Q: Which surface does the binder cover? The target is a HIT family hydrolase from the Bacteroidota/Chlorobiota group.

Target sequence: MSSIFTKIINGEIPCHKVAETEHYFAFLDIAPFVEAHTLVIPKREVDYIFDLTDEELSGLICFAKRVAKAIEEVTGCPRMALAVMGLEVPHAHIHLGPIRSEGDFRPENRAKTPPTSDELAETARKIRSVYERDNR

Starting minibinder: QRSYSSSDLADGYYIQFTRGRANLVFFNDAKGAILLSRSVPPEEALEVLEEFRDELTPEVYEEAKREIEEELQ

Predicted structure:
Amino acid sequence: MSSIFTKIINGEIPCHKVAETEHYFAFLDIAPFVEAHTLVIPKREVDYIFDLTDEELSGLICFAKRVAKAIEEVTGCPRMALAVMGLEVPHAHIHLGPIRSEGDFRPENRAKTPPTSDELAETARKIRSVYERDNR
Amino acid sequence: QRSYSSSDLADGYYIQFTRGRANLVFFNDAKGAILLSRSVPPEEALEVLEEFRDELTPEVYEEAKREIEEELQ
Repeated sequence: MSSIFTKIINGEIPCHKVAETEHYFAFLDIAPFVEAHTLVIPKREVDYIFDLTDEELSGLICFAKRVAKAIEEVTGCPRMALAVMGLEVPHAHIHLGPIRSEGDFRPENRAKTPPTSDELAETARKIRSVYERDNR
Repeated sequence: QRSYSSSDLADGYYIQFTRGRANLVFFNDAKGAILLSRSVPPEEALEVLEEFRDELTPEVYEEAKREIEEELQ
């Protein structure tokens, strides 16, 4: 049975896509800890990130770096946070989030009023535009 | 009750019971938006459904409820 992230990759569940390559996919978290909170995932469904092959893991982190640089430009943040947790969805994923201070990238920061679909669409459009410019 | 249009309600869903969890996703396909994504213990799935009921079309509510009830048998 495929994960919800596999359903998102396949277009069966909608998302706000930020970037995509042959093996990797990036989209906005709908209940973000911070503005532009992004999830970066392998297209091959593997539950635990450390069960990825070295090649897959290397490709995933390098893809995450390219996405992070696009988010950094769009948000003007001084730093990008990166985290791996992975207990809720059985599909390996890296969390990316722009931060300006300690404590900005924590689950406790999830907005009580999450961004609207239109706001997420605009954020995704901006990040995607920068990513595509820099990673033709 | 707040005023709604059908274009703002969840018209699609995905529910998966795996690894001792119930993963519930409700989305509006026409707007391309996920409205809820929750991972809860299976015994809480109906409670989450009822909590979000006013955000669902009647069709999504009834189908999701049936699916959860069948899985919990």

A: Three binder strands lie across the target's N-terminal region and nearby loops. Binder Tyr14, Val25, Phe27 and Ile34 cover a largely hydrophobic patch formed by target Ile4, Ile13, Pro14 and Ile30. Binder Thr18 and Ser39 meet the loop carrying target Glu88 and Pro90, and binder Arg19 forms a salt bridge with target Asp47. All structures and effects on binding here are computed, and none is measured.

Q: What does Thr18→Phe do in the binder's first strand?

A: Thr18 rests against target Pro90. With phenylalanine there, predicted binding is stronger, and this mutant becomes the current lead. The ring keeps Pro90 and also reaches target Glu88, probably covering more of the loop than threonine can. Nearby, binder Gln16 gives up its hydrogen bond to target Ser2 and settles against Pro90.

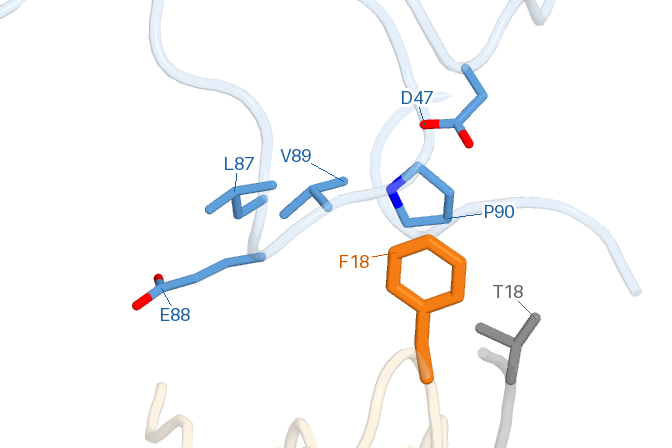
Thr18→Phe beside target Glu88 and Pro90, with the old side chain gray, the new one orange and target residues blue. In every panel, a dashed line is a polar contact in that particular model; the description keeps to bonds found in a majority of the models.

Q: What about Gln16→Ser together with Phe27→Thr?

A: Gln16, in the first strand, touches target Pro90, while Phe27, in the second, lies over target Ile13 and Pro14. Predicted affinity decreases sharply, so the current lead stays. The mutant has no reliable docked position. Losing a large ring from a hydrophobic patch is a plausible cause, but the two edits cannot be separated here.

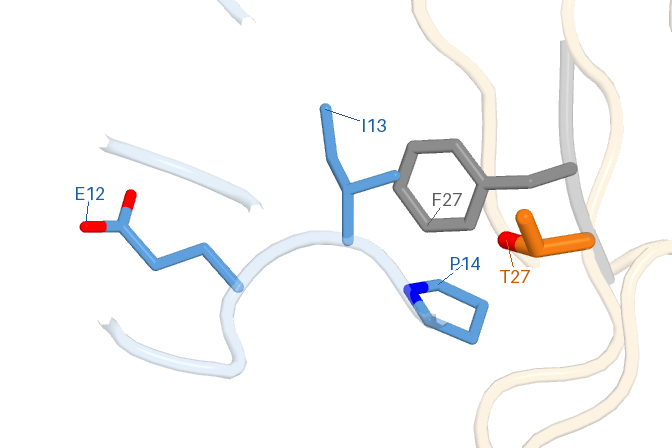
Phe27→Thr near target Glu12, Ile13 and Pro14.

Q: And Gln16→Met with Phe27→Gln?

A: The same contacts are at stake: target Pro90 for Gln16, and target Ile13 and Pro14 for Phe27. This pair is predicted to impair binding severely and is dropped. Again the binder cannot be placed with confidence. Glutamine is longer than threonine, but its polar tip may be a poor substitute for an aromatic face. Methionine's share in the loss is unknown.

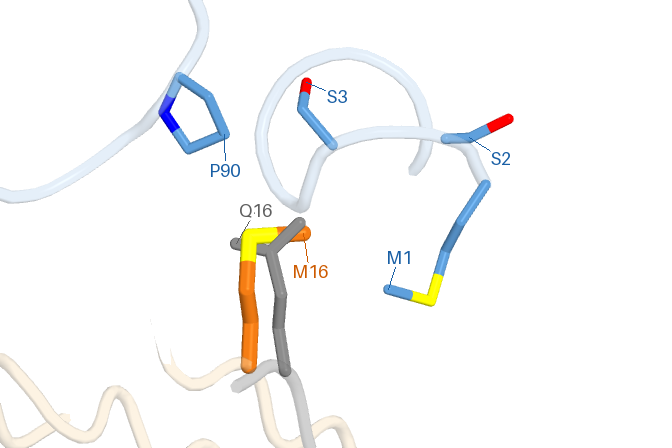
Gln16→Met with target Met1, Ser2, Ser3 and Pro90.

Q: How does Ser39→Asn fare in the third strand?

A: Ser39 only grazes target Glu88. Predicted binding is essentially unchanged, and serine stays. Asparagine lies against Glu88 and hydrogen-bonds to its backbone, while binder Tyr14 loses touch with target Met1. A new hydrogen bond may bring little when both partners must give up water to form it.

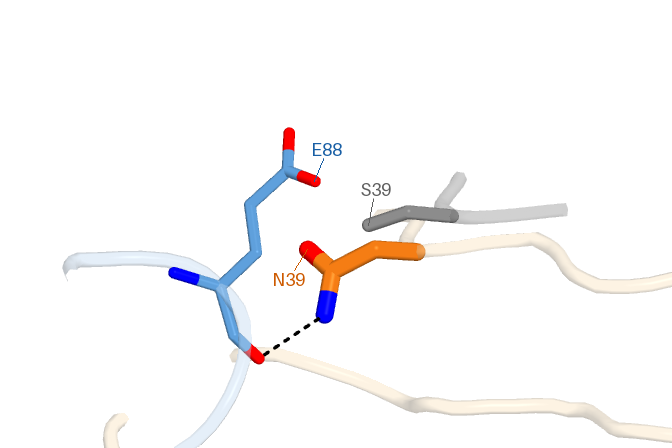
Ser39→Asn beside target Glu88.

Q: What happens with Asp29→Tyr?

A: Asp29 sits in a binder loop and brushes target Pro14. The predicted effect is neutral, so the edit is not kept. Tyrosine meets target Glu12 and hydrogen-bonds to the backbone of target Gly11, but binder Tyr14 loses its bond to the backbone of target Ser2. The gain and loss may cancel.

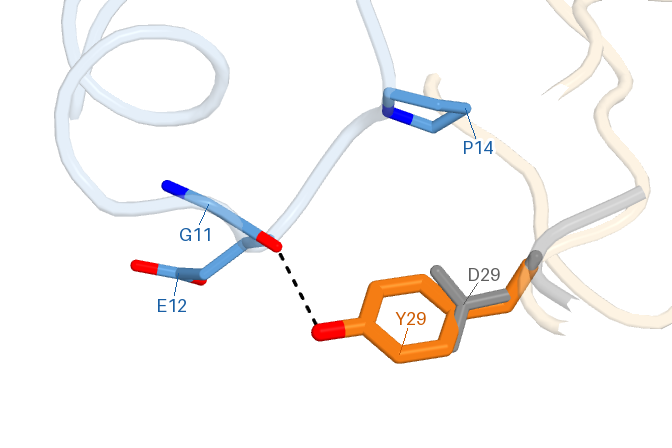
Asp29→Tyr near target Gly11, Glu12 and Pro14.

Q: And Val25→Phe, in the second strand?

A: Val25 nestles against target Ile4. The edit is expected to reduce affinity, and valine is retained. Phenylalanine still touches Ile4 and finds no new partner, while binder Tyr14 slips off target Met1. The space probably suits a compact side chain, with a ring disturbing the fit around it.

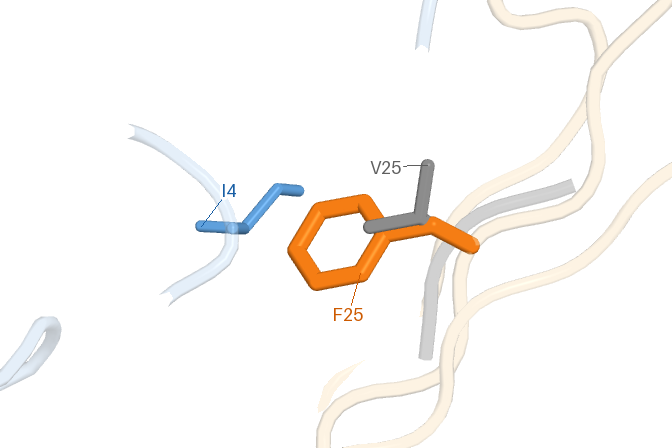
Val25→Phe against target Ile4.

Q: Does Gln1→Lys matter?

A: Gln1, at the binder's N-terminus, has no lasting contact with the target. Predicted affinity holds level, and the current lead stands. Lysine finds no partner either, so its charge apparently goes unused.

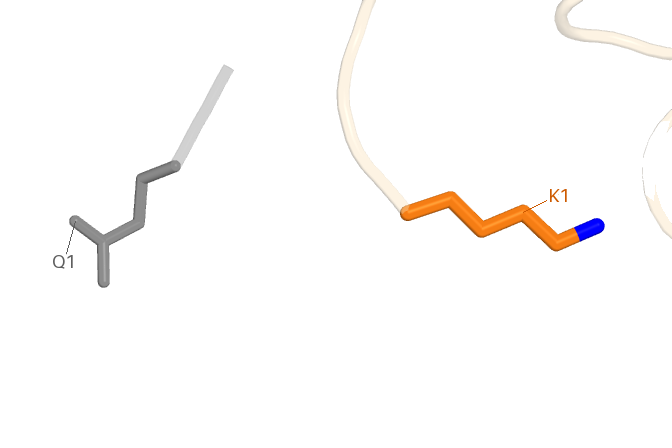
Gln1→Lys, with the old binder overlaid on the new pose and no target residue near enough to draw.

Q: What does Phe27→Val do on its own?

A: Phe27 covers target Ile13 and Pro14. Predicted binding is weaker with valine, so phenylalanine stays. The mutant's placement is uncertain, leaving no contacts to inspect. Valine is hydrophobic too, which suggests that the ring's size and flat face matter. That also fits both double mutants that replace Phe27, though it does not clear their Gln16 edits.

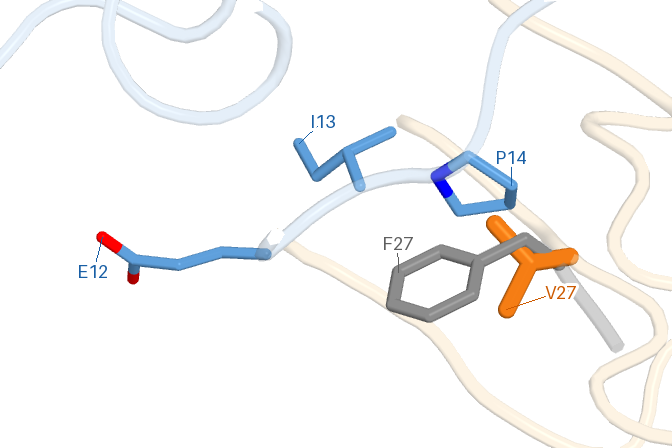
Phe27→Val near target Glu12, Ile13 and Pro14.

Q: What about Ala33→Val with Ser37→Phe, both in the third strand?

A: Ala33 lightly touches target Pro14 and Ser117, and Ser37 sits against target Ile30. Together the edits are predicted to improve binding, and both enter the current lead. Val33 leans on Ser117, while Phe37 reaches target Ile4 and Val89. Binder Asn23 also meets Ile4, and binder Val25 adds target Ile13. More hydrophobic surface is probably buried, but neither edit can take the credit alone.

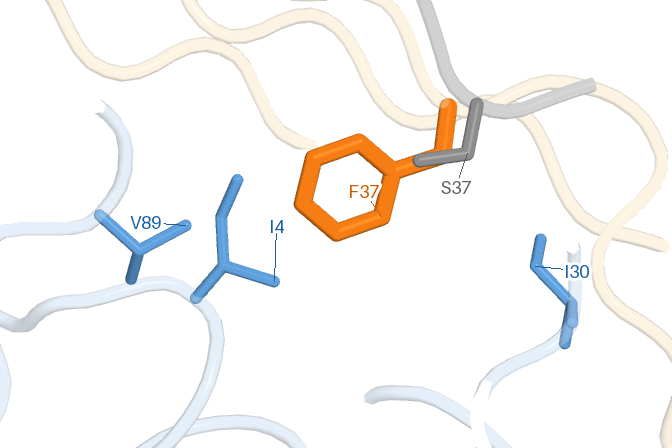
Ser37→Phe among target Ile4, Ile30 and Val89.

Q: How does Ile34→Pro fare in that same strand?

A: Ile34 contacts target Ile13 and Ile30. Predicted affinity increases, making this mutant the current lead. Proline lets go of Ile13, keeps Ile30 and adds target Pro14, Cys15 and His16. Binder Phe37 now touches Ile30 too, although binder Tyr14 loses its hold on target Ser2. Proline often disrupts strands because it lacks a backbone NH, but here its compact, rigid ring may seat this stretch more snugly against the target.

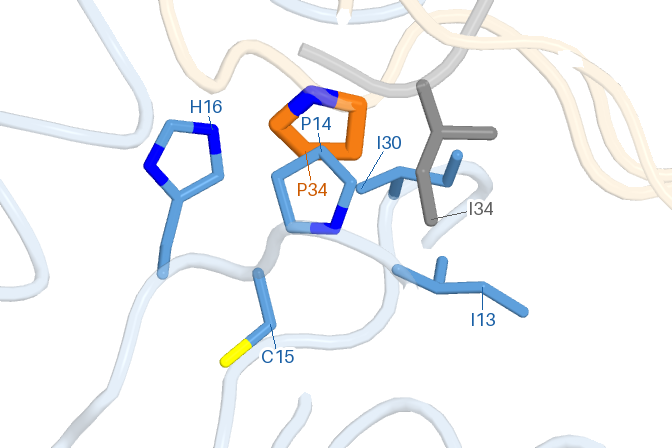
Ile34→Pro with target Ile13, Pro14, Cys15, His16 and Ile30.

Q: And Phe18→Tyr combined with Ser39→Lys?

A: Phe18 rests on target Pro90, and Ser39 on target Glu88. The predicted effect is strongly negative, and neither edit is carried forward. No dependable binding arrangement emerges, even though lysine might seem a natural partner for glutamate. The added hydroxyl or the long charged chain could crowd this loop, but which is responsible remains open.

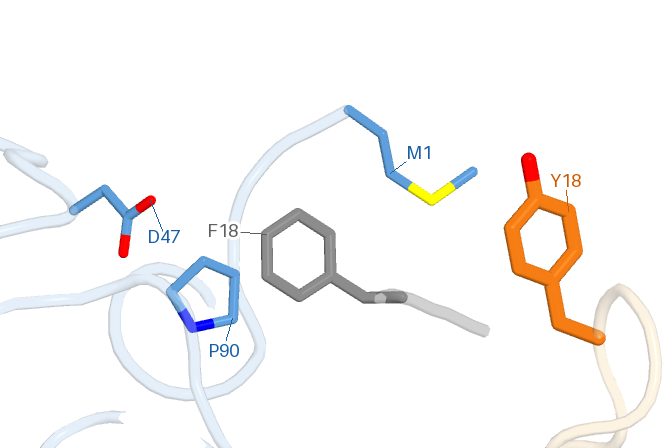
Phe18→Tyr near target Met1, Asp47 and Pro90, with the mutant overlaid on the earlier design's pose.

Q: What does Gln1→Asn do?

A: Gln1 still has no steady partner on the target. Predicted binding stays about the same, so glutamine remains. The shorter amide is equally unengaged.

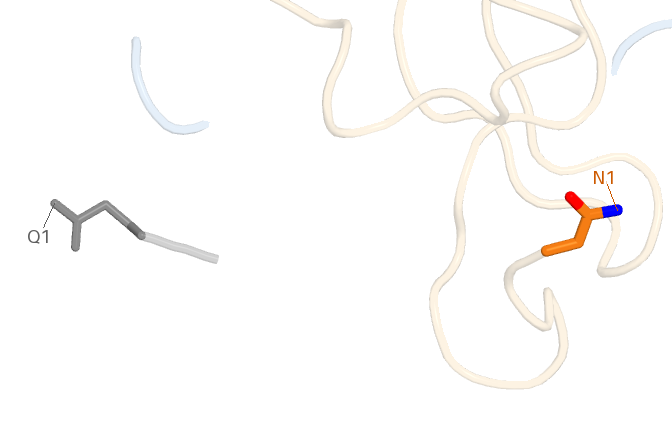
Gln1→Asn, with the old binder overlaid on the new pose and no target residue within drawing range.

Q: What about Tyr14→Phe, in the first strand?

A: Tyr14 lies against target Met1, Ile4 and Lys7. The edit is expected to leave affinity much as it is, and is not adopted. Phenylalanine keeps Ile4 and Lys7 and trades Met1 for target Ile13, while binder Gln16 picks up Met1. In this design the ring seems to do the work, with little help from the hydroxyl.

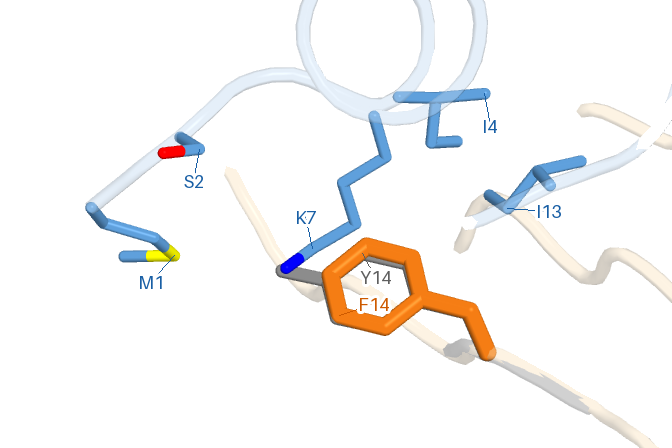
Tyr14→Phe among target Met1, Ser2, Ile4, Lys7 and Ile13.

Q: And Ser3→Met?

A: Binder Ser3 is in the N-terminal loop and makes no consistent target contact. The predicted effect is negligible, and serine stays. Methionine forms no stable contact either, so its hydrophobic chain presumably has nothing to bury against.

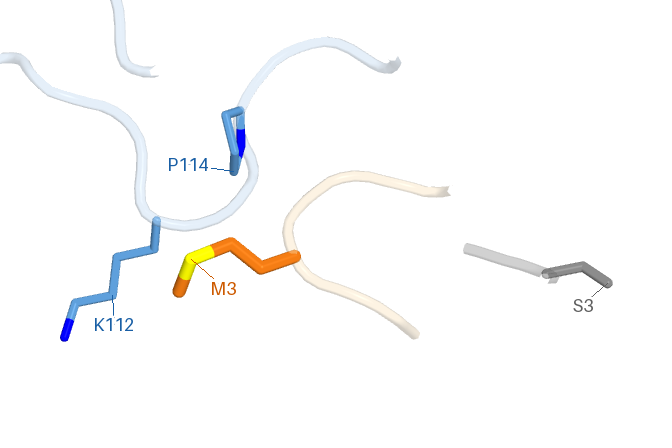
Ser3→Met with target Lys112 and Pro114, the old binder overlaid on the new pose.

Q: What happens with Gly32→Arg, in the third strand?

A: Gly32 just skims target Pro14. Arginine is expected to enhance affinity, and it joins the current lead. It lies along Pro14 and hydrogen-bonds to the backbone of target Gly11. Binder Gln16 also regains its backbone bond to target Ser2 and touches target Ile4. Tyr29 reached Gly11 without a predicted benefit, so the difference may lie in the added packing and the recovered Ser2 bond.

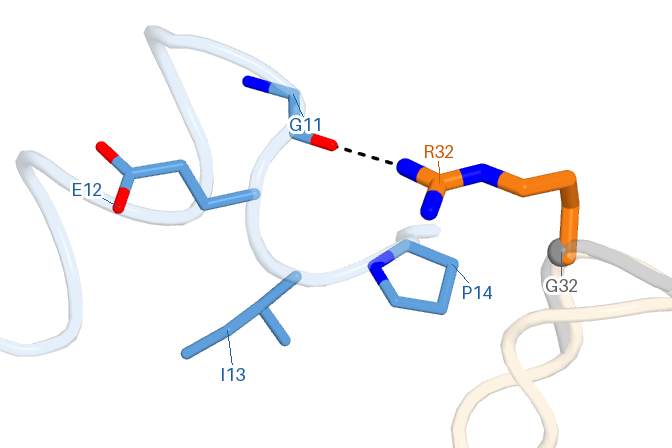
Gly32→Arg beside target Gly11, Glu12, Ile13 and Pro14.

Q: How does Gln1→Asn fare with Arg32 in place?

A: Gln1 remains free of the target. Predicted affinity shows no real shift, and the edit is left out. Asparagine again engages nothing, consistent with a terminus outside the interface.

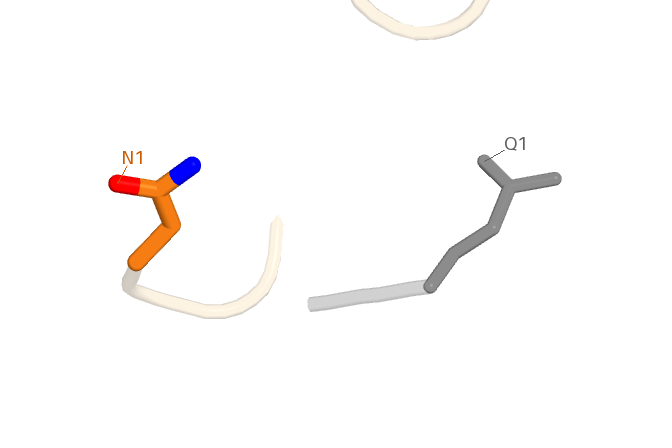
Gln1→Asn, shown by overlaying the old binder on the new pose, with no target residue close enough to include.

Q: And Ser3→Met on this background?

A: Binder Ser3 still lacks a regular partner. Predicted binding is neither stronger nor weaker to any clear degree, so the current lead is unchanged. Methionine again fails to settle on the target.

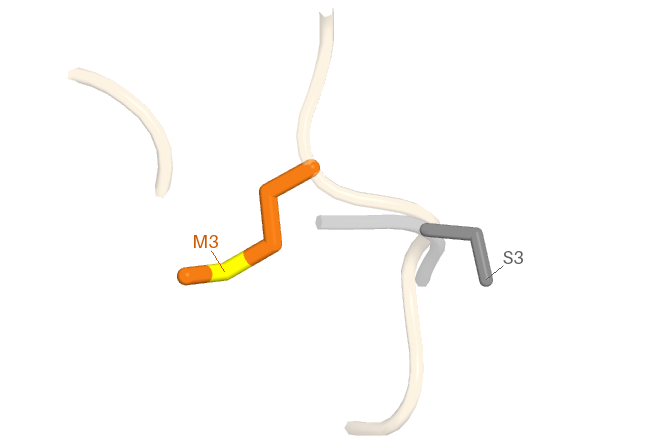
Ser3→Met, with the old binder overlaid on the new pose and no target residue near enough to show.

Q: Which design comes out best overall?

A: The one carrying Thr18→Phe, Gly32→Arg, Ala33→Val, Ile34→Pro and Ser37→Phe. Its predicted binding is much stronger than that of the starting binder, and its interface is modelled with confidence.

Its sequence is: QRSYSSSDLADGYYIQFFRGRANLVFFNDAKRVPLLFRSVPPEEALEVLEEFRDELTPEVYEEAKREIEEELQ

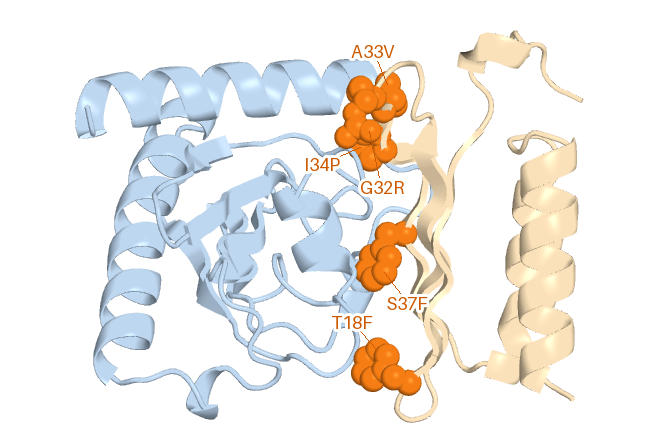
The whole final complex, with the target pale blue, the binder pale orange and side chains that differ from the start as orange spheres.

Q: What does this target want from a binder?

A: The predictions favor close hydrophobic coverage. On the binder, that means Phe27 over target Ile13 and Pro14, a compact Val25 against target Ile4 and Ile13, and either tyrosine or phenylalanine at position 14 beside target Lys7. They also favor Phe18 on target Pro90 and Pro34 against target Pro14, Cys15, His16 and Ile30. Binder Phe37, between target Ile30 and Val89, is supported only as a pair with Val33.

Polar contacts complete the modelled interface. Binder Arg32 bonds to the backbone of target Gly11, and binder Gln16 and Asn23 to the backbones of target Ser2 and Glu88. Binder Arg19 pairs with target Asp47. Of these positions, only 32 is tested by a single edit.

The predictions argue against shrinking binder Phe27, putting a bulky ring at position 25, or combining Tyr18 with Lys39. They show no gain from the edits at positions 1 and 3, or from the hydrogen bonds added at 29 and 39. What they favor is a side chain that fills unused space against the target while preserving the fit around it.